Student: The target is the CS domain-containing protein from Paralvinella palmiformis: MAEGSLSDGRFPPEIVVSDDDPSRGYFTIIMTIPKMRVKSSWKGVKRIIEVENGKQKIDINNESVSVHIQIQDDGKTMTYSYVKKLPEDVIPIKCDFKLKKEQVRLTLRKKENNSWGQHSSHFMKRS

The starting nanobody is: EVQLVESGGGLVQPGGSLRLSCAASGRIISNAMMGWYRQAPGKGRELVAGIFLRDGGTGYADSVKGRFTISRDNAKNTLYLQMNSLRPEDTAVYYCAFTILTDDDQGTIEPDYWGQGTLVTVSS

Here is the predicted structure of the unmutated complex.
Amino acid sequence: MAEGSLSDGRFPPEIVVSDDDPSRGYFTIIMTIPKMRVKSSWKGVKRIIEVENGKQKIDINNESVSVHIQIQDDGKTMTYSYVKKLPEDVIPIKCDFKLKKEQVRLTLRKKENNSWGQHSSHFMKRS
Amino acid sequence: EVQLVESGGGLVQPGGSLRLSCAASGRIISNAMMGWYRQAPGKGRELVAGIFLRDGGTGYADSVKGRFTISRDNAKNTLYLQMNSLRPEDTAVYYCAFTILTDDDQGTIEPDYWGQGTLVTVSS
């Protein structure tokens, strides 16, 4: 059995959320991952951006999101974890994530066009 | 400013090979990609092979994977496309292109600079 060290990821130090216009039904989560560098890779002939100095595992399903980022910098390994149960379902095939230097952005398509503004604290704090 | 000059196009029989060259000059930055696009009659331009200048990573369209090989001679700033096992459907004008990369651009990215094109005809 794996020890709790694999689940001991640090919570990202900065989280910003944005609830889009209800008619469009998107919710955005932006998290800071210190010292994360990114690189270009190919998916066919399309450019994608992925972690350069580490590993990423990002999952979005209808009722939860999880982001696990492991960073190697200056001989040190740092792991960040962001795991959240969503207040309402999303449509995973219409959700997306994007990486750039020191940032992970999740764009979630809400299944119901309800405001999630009341849930900001849930998304911005570990618990 | 980047200037691109292609060469190596011509007429070849099905199953044959050609090597295209693209001489690049000007301000060649490393956070960029270069690519070979082609445009068949009546169709839009499509990227068939690309290479990132920073790390040399390559990508290919499914239609040419295994037959075409993109490569670069960094000392000469020359991009190559080795085309093997050519088919009539590979007939097109082939363009060299240079794309400056930014953090915001993922997916299909429009080039900043284009060469003049070189015609490849695959025909009996």
């Amino acid at each position: 059995m794996a020890e709790g060290s694999l689940s001991d990821g640090r919570f990202p130090p900065e989280i910003v959320v944005s609830d889009d216009d209800p008619s469009r039904g998107y919710f955005t989560i932006i998290m800071t991952i210190p010292k994360m560098r990114v690189k270009s890779s190919w998916k066919g002939v399309k450019r994608i951006i992925e972690v350069e100095n580490g590993k990423q595992k990002i999952d979005i399903n209808n009722e939860s999101v999880s982001v696990h980022i492991q960073i190697q910098d200056d001989g040190k390994t740092m792991t960040y974890s962001y795991v959240k149960k969503l207040p309402e379902d999303v449509i995973p095939i219409k959700c997306d994530f994007k990486l750039k230097k020191e940032q992970v952005r999740l764009t979630l398509r809400k299944k119901e066009n309800n405001s999630w503004g009341q849930h900001s604290s849930h998304f911005m704090k570990r618990s | 400013e980047v200037q691109l000059v292609e060469s190596g196009g011509g007429l070849v029989q099905p199953g044959g090979s050609l090597r295209l060259s693209c001489a690049a000059s000007g301000r060649i930055i490393s956070n960029a990609m270069m690519g070979w696009y082609r445009q068949a009659p009546g169709k839009g331009r499509e990227l068939v092979a690309g290479i990132f200048l920073r790390d040399g990573g390559t990508g290919y369209a499914d239609s040419v994977k295994g037959r075409f090989t993109i490569s670069r001679d960094n000392a000469k700033n020359t991009l190559y496309l080795q085309m093997n096992s050519l088919r009539p459907e590979d007939t097109a004008v082939y363009y060299c292109a240079f794309t400056i990369l930014t953090d915001d651009d993922q997916g299909t990215i429009e080039p900043d600079y284009w060469g003049q094109g070189t015609l490849v005809t695959v025909s009996s």

All structures and outcomes here are computed predictions rather than experimental measurements.

What happens in the first step, Asp103 to Trp with Ile109 to His, numbering sequentially along the nanobody?

Tutor: In CDR3, Asp103 grazes target Lys100, and Ile109 rests against target Arg47. Predicted affinity decreases, so the starting design remains the baseline. Trp103 reaches target Val38, Ile49 and Lys100, and His109 still meets Arg47, so the contacts don't explain the decline.

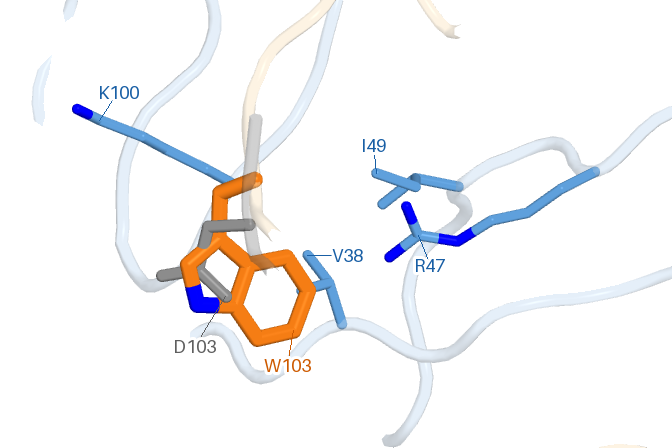
Asp103 to Trp near target Val38, Arg47, Ile49 and Lys100, with the old side chain gray, the new one orange and target residues blue. Only one of the repeated predictions is pictured each time, with dashes for its possible hydrogen bonds; some don't hold up in repeat predictions, and the text doesn't count them.

Student: What about Phe52 to Leu with Ile109 to Asn?

Tutor: Phe52, in CDR2, covers target Ser40, Ser41, Trp42 and Arg47, the arginine that Ile109 also touches. The pair scores below the baseline and is dropped. Leu52 keeps only Ser40 and Trp42, Asn109 hardly reaches Arg47, and binder Thr102 and Asp105 lose their backbone hydrogen bonds to it. The two original side chains may hold that arginine in position.

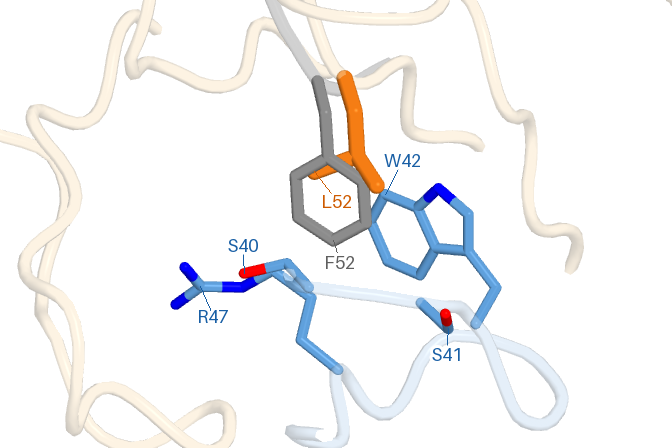
Phe52 to Leu beside target Ser40, Ser41, Trp42 and Arg47.

Student: And Gly50 to Leu with Thr102 to Ser?

Tutor: Gly50, in CDR2, lightly touches target Trp42, while the Thr102 backbone bonds to target Arg47. The predicted effect is strongly negative, and no reliable binding pose emerges. Leucine may crowd the tryptophan, though the two edits can't be separated.

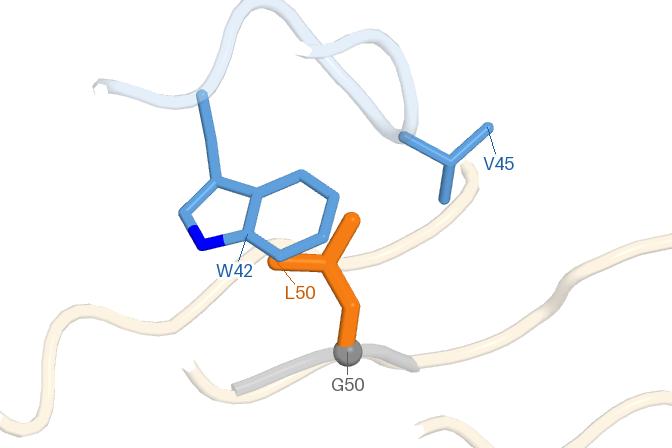
Gly50 to Leu, laid onto the earlier pose, near target Trp42 and Val45.

Student: What does Asp55 to Leu do alone?

Tutor: Asp55, in CDR2, only brushes target Ser40. The variant is predicted to bind more tightly and becomes the baseline. Leu55 lies against target Lys39, and binder Arg54 gains a hydrogen bond to the target Val38 backbone and a salt bridge with target Glu52. Binder Ile109 also meets target Trp42, although binder Tyr60 loses its backbone bond to target Gly44. Leucine probably suits the lysine's hydrocarbon stem, and removing a negative charge may free Arg54 to engage the target.

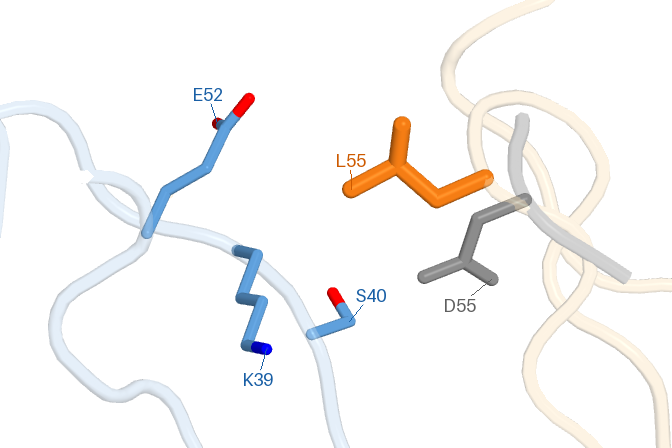
Asp55 to Leu beside target Lys39, Ser40 and Glu52.

Student: How about Gly57 to Ser with Gln106 to Glu?

Tutor: The Gly57 backbone, in CDR2, hydrogen-bonds to target Trp42. Gln106, in CDR3, lies against target Ile48 and Ile49 and bonds to the latter's backbone. Predicted affinity increases, and both edits are carried forward. The new residues make the same contacts, so the cause is unclear, though a negative charge may suit this lysine- and arginine-rich surface.

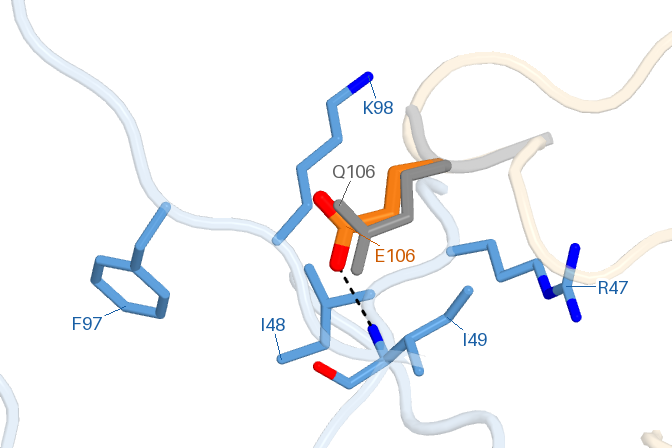
Gln106 to Glu among target Arg47, Ile48, Ile49, Phe97 and Lys98.

Student: What comes of Thr102 to Arg, Asp104 to Leu and Asp105 to Glu?

Tutor: Thr102 and Asp105 bond to target Arg47 through their backbones, and Asp104 skims target Lys100. The predicted effect is positive, making this the baseline. Both backbone bonds persist, and Leu104 settles against target Lys98 and Lys100. As at binder position 55, leucine on lysine stems may be the reason, but this step doesn't isolate it.

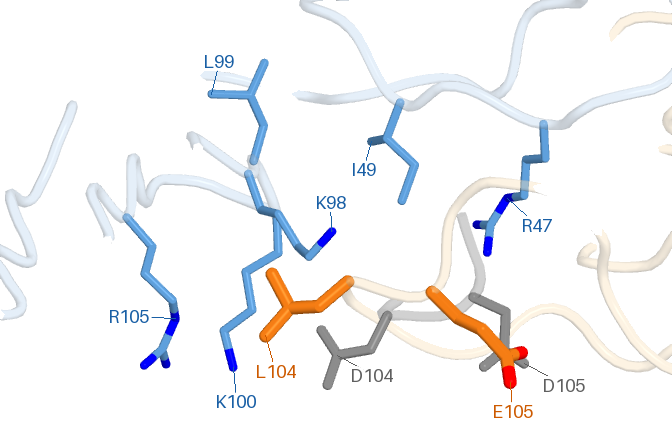
Asp104 to Leu and Asp105 to Glu near target Arg47, Lys98, Lys100 and Arg105.

Student: Suppose the edits are Gly50 to Asn, Ile51 to Val and Ile109 to Leu?

Tutor: Gly50 and Ile51 have marginal contact with target Trp42, and Ile109 leans on target Arg47. The variant scores far below the baseline and can't be placed with confidence. Two edits are conservative, so suspicion falls on adding a side chain at position 50.

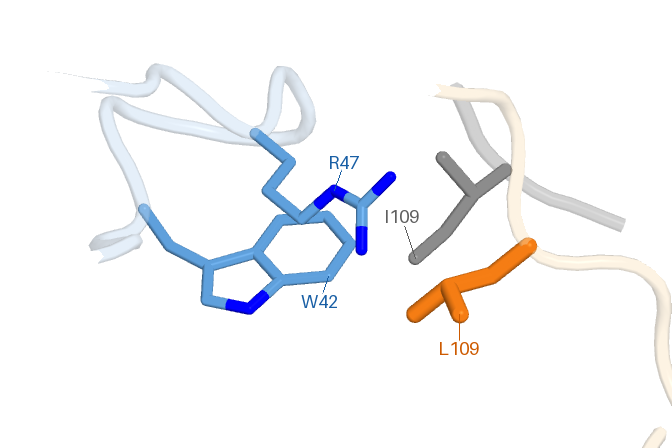
Ile109 to Leu beside target Trp42 and Arg47.

Student: What about Arg54 to Glu, Thr58 to Leu and Gly107 to Asp?

Tutor: Arg54 holds target Val38 and Glu52, Thr58 grazes target Trp42, and Gly107 pairs backbone to backbone with target Arg47. Predicted affinity decreases sharply. Glu54 has no lasting contact, perhaps repelled by target Glu52, and Leu58 stays peripheral. Binder Asp107 and Glu105 trade their Arg47 bonds for salt bridges with target Lys98 and Arg105, respectively, while binder Leu104 leaves its lysines. CDR3 seems to shift, and the new salt bridges don't compensate.

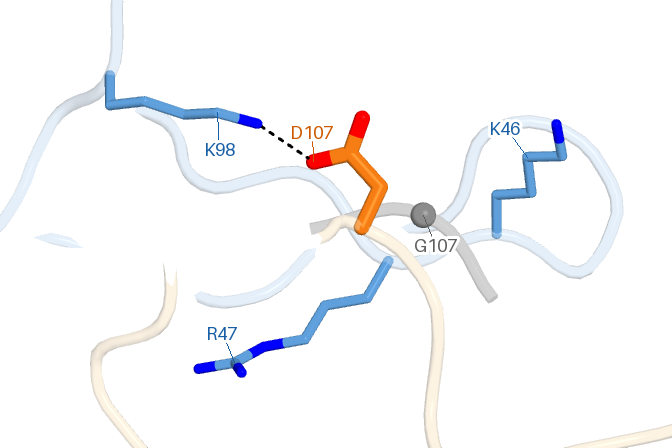
Gly107 to Asp near target Lys46, Arg47 and Lys98.

Student: And Asp103 to Gln, Glu106 to Met and Gly107 to Gln?

Tutor: Asp103 now rests on target Lys100, Glu106 on target Ile48 and Ile49, and Gly107 bonds to target Arg47. This design is predicted to bind much more weakly. Gln103 just reaches Arg47, Met106 moves onto it, Gln107 has no stable partner, and binder Leu104 loses target Lys98. A side chain at 107 may push the loop out of register.

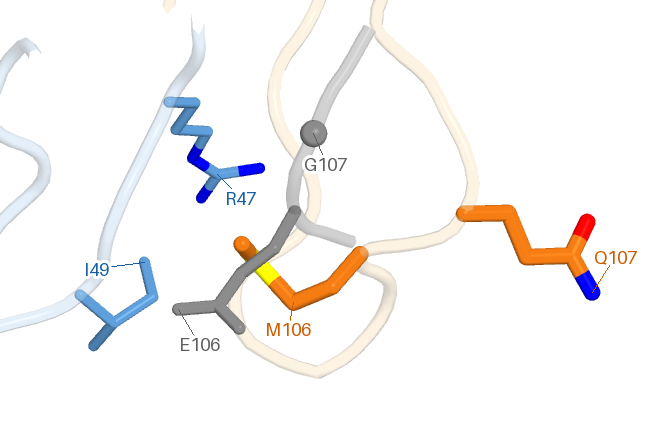
Glu106 to Met and Gly107 to Gln near target Arg47 and Ile49, with the old binder laid onto the new pose.

Student: How do Thr58 to Leu, Gly59 to Ala and Asp103 to Asn fare?

Tutor: Thr58 and Gly59 brush target Trp42, Gly59 also brushes target Gly44, and Asp103 meets target Lys100. The predicted effect is large and negative, with no dependable pose. Space near position 59 may be tight, but no contacts are available to identify the cause.

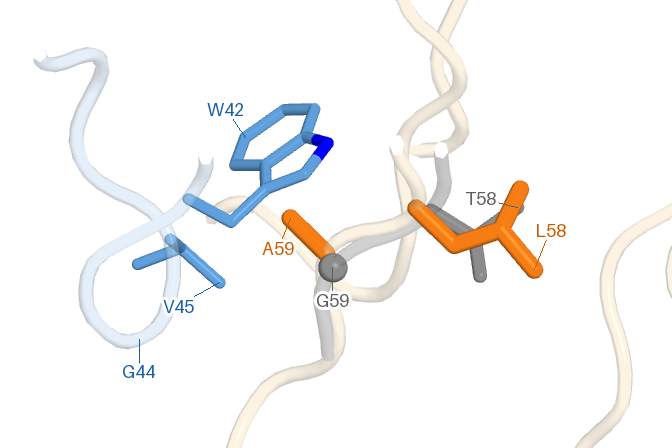
Gly59 to Ala and Thr58 to Leu, laid onto the earlier pose, near target Trp42, Gly44 and Val45.

Student: What follows from Arg54 to Trp with Gly107 to Ala?

Tutor: Arg54 links to target Val38 and Glu52, and Gly107 to the target Arg47 backbone. Predicted affinity decreases greatly, and the binding pose is uncertain. Tryptophan can't form the salt bridge, and even a methyl group at 107 might disturb the backbone pairing.

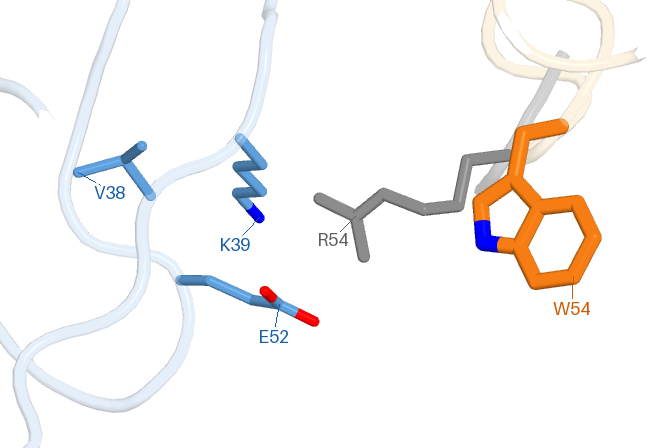
Arg54 to Trp beside target Val38, Lys39 and Glu52.

Student: What about Glu105 to Asp, Glu106 to Pro and Asp112 to Asn?

Tutor: Glu105 bonds to target Arg47, Glu106 engages target Ile48 and Ile49, and Asp112 has no regular contact. The result scores far below the baseline. Pro106 touches only Ile49, without the hydrogen bond, Asp105 scarcely meets Arg47, and Asn112 stays uninvolved. Binder Asp103 and Leu104 lose target Lys100 and Lys98, respectively. Proline's rigid ring plausibly distorts the loop.

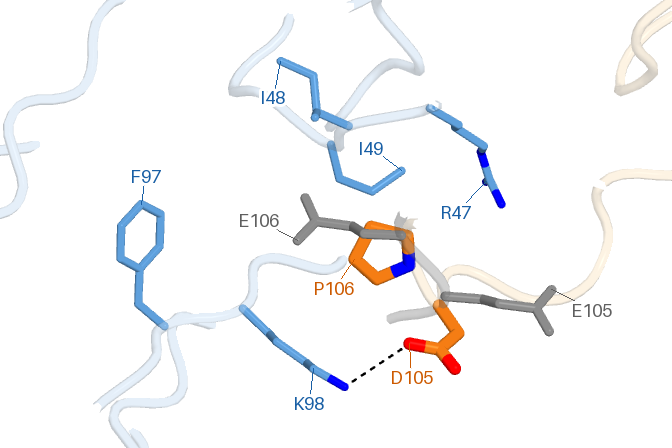
Glu106 to Pro and Glu105 to Asp near target Arg47, Ile48, Ile49 and Lys98.

Student: And Gly50 to His with Ser57 to Asp?

Tutor: Gly50 skims target Trp42, to which the Ser57 backbone bonds. Binding is predicted to be far weaker, and no convincing pose appears. Leucine, asparagine and histidine at 50 all share this outcome, suggesting a lack of room, though each comes with other edits.

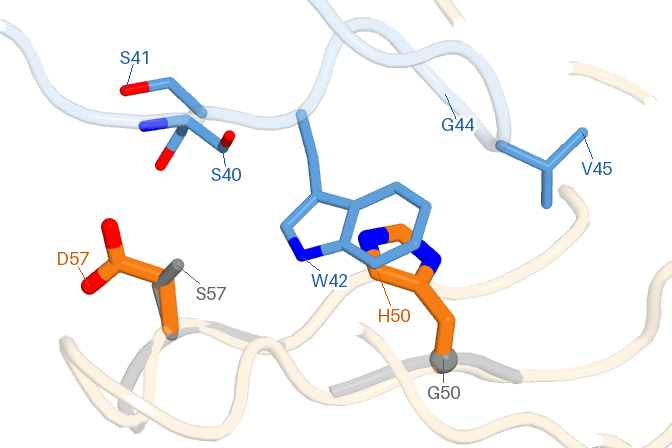
Ser57 to Asp and Gly50 to His, laid onto the earlier pose, near target Ser40, Trp42 and Val45.

Student: What do Ser57 to Pro and Thr58 to Arg do?

Tutor: Ser57 has its backbone bond to target Trp42, which Thr58 only grazes. Predicted affinity is essentially unchanged, so the baseline stays. Pro57 keeps the bond, and Arg58 remains marginal. Since proline has no backbone NH, the bond probably uses the carbonyl oxygen, which glycine, serine and proline all offer.

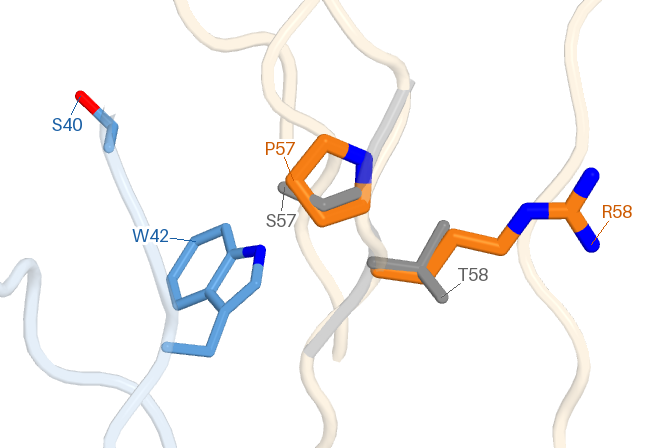
Ser57 to Pro and Thr58 to Arg beside target Ser40 and Trp42.

Student: What happens with Phe52 to Leu by itself?

Tutor: The ring spans target Ser40, Ser41, Trp42 and Arg47. The predicted effect is strongly negative, and here one edit is responsible. Leu52 keeps all but Arg47, and binder Arg102 loses its bond to that arginine. Binder Arg54 and Asp103 also let go of target Val38 and Lys100, although Tyr60 regains its bond to target Gly44. The aromatic ring likely supports Arg47 and so helps seat both loops.

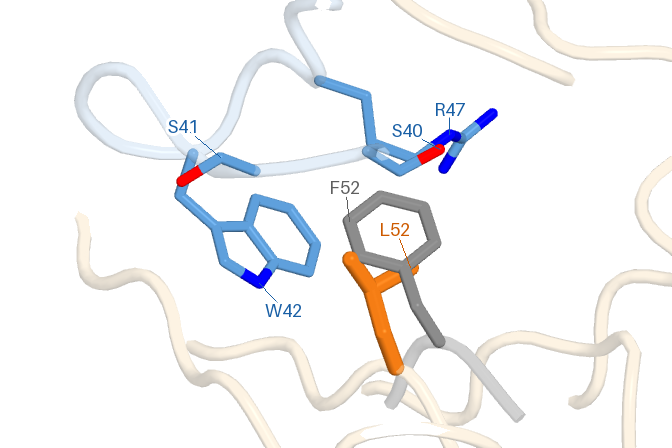
Phe52 to Leu among target Ser40, Ser41, Trp42 and Arg47.

Student: And Ile51 to Leu by itself?

Tutor: Ile51 hardly touches target Trp42. The variant scores about level with the baseline and isn't kept. Leu51 is equally peripheral, which probably explains why a similar hydrophobic side chain is tolerated.

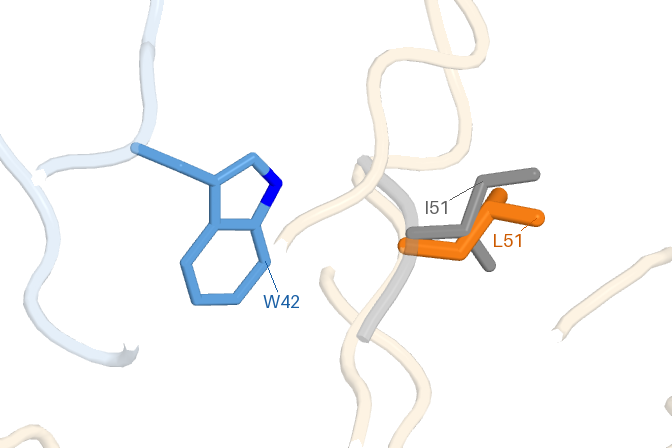
Ile51 to Leu near target Trp42.

Student: How about Phe52 to Leu with Gly107 to Ala?

Tutor: Phe52 covers target Ser40 through Trp42 as well as Arg47, whose backbone pairs with binder Gly107. The variant is predicted to bind far more weakly, with no trustworthy pose. Both edits may loosen the hold on Arg47, but Leu52 is already costly alone, so alanine's share is unknown.

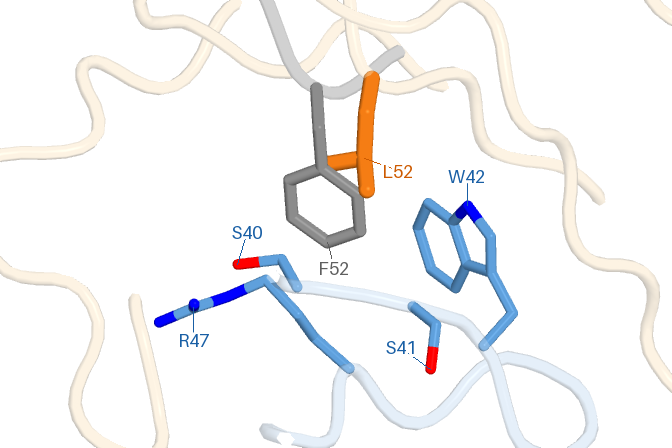
Phe52 to Leu with target Ser40, Ser41, Trp42 and Arg47.

Student: What about Ile51 to Met with Phe52 to Met?

Tutor: Ile51 brushes target Trp42, while Phe52 lies across target Ser40, Ser41, Trp42 and Arg47. Predicted affinity decreases steeply. Met51 stays marginal, and Met52 loses only Ser41. Binder Tyr60 and Thr108 gain hydrogen bonds to target Gly44 and Lys46, but binder Asp103 and Leu104 lose target Lys100 and Lys98. Merely reaching Arg47 seems insufficient, so the flat, rigid ring may be what counts.

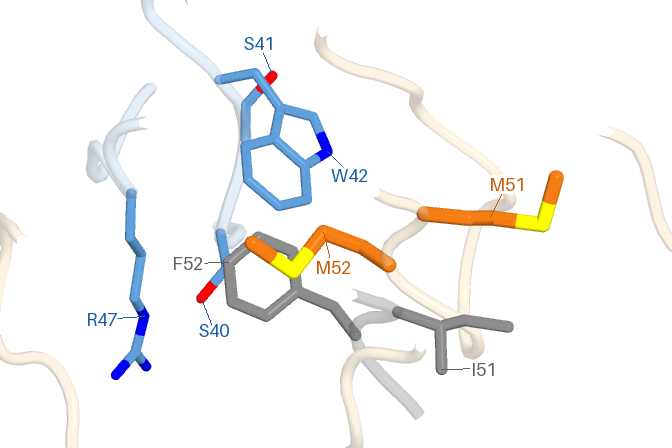
Phe52 to Met and Ile51 to Met near target Ser40, Ser41, Trp42 and Arg47.

Student: Which design comes out best overall?

Tutor: The baseline from the sixth step, which scores far above the start and has a confidently predicted interface. It carries Asp55 to Leu, Gly57 to Ser, Thr102 to Arg, Asp104 to Leu, Asp105 to Glu and Gln106 to Glu.

Its sequence is: EVQLVESGGGLVQPGGSLRLSCAASGRIISNAMMGWYRQAPGKGRELVAGIFLRLGSTGYADSVKGRFTISRDNAKNTLYLQMNSLRPEDTAVYYCAFTILRDLEEGTIEPDYWGQGTLVTVSS

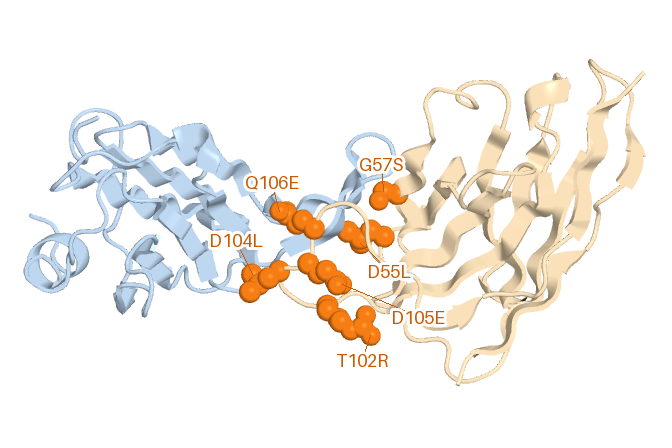
The whole final complex, with the target pale blue, the binder pale orange and side chains that differ from the start as orange spheres.

Student: So what does this target want from a binder?

Tutor: The predictions favor a close fit around target Trp42 and Arg47. Binder Met33, framework Leu47 and the backbone at 57 meet the tryptophan. Binder Leu101, Ile109 and the backbones at 102, 105 and 107 hold the arginine, and the aromatic Phe52 bridges both.

Around that core, they favor leucine against the target's lysines at binder position 55 and probably 104, arginine at 54 facing target Glu52, and a side chain at 106, such as glutamate, that can both lie against and hydrogen-bond to target Ile49. Binder positions 51, 57 and 58 tolerate some change.

They disfavor leucine or methionine at binder position 52 and, on the evidence of combined edits only, any side chain at 50 or 107, proline at 106, and replacing Arg54 or Ile109. Extra salt bridges or hydrogen bonds aren't expected to help when they come at the cost of CDR3's fit.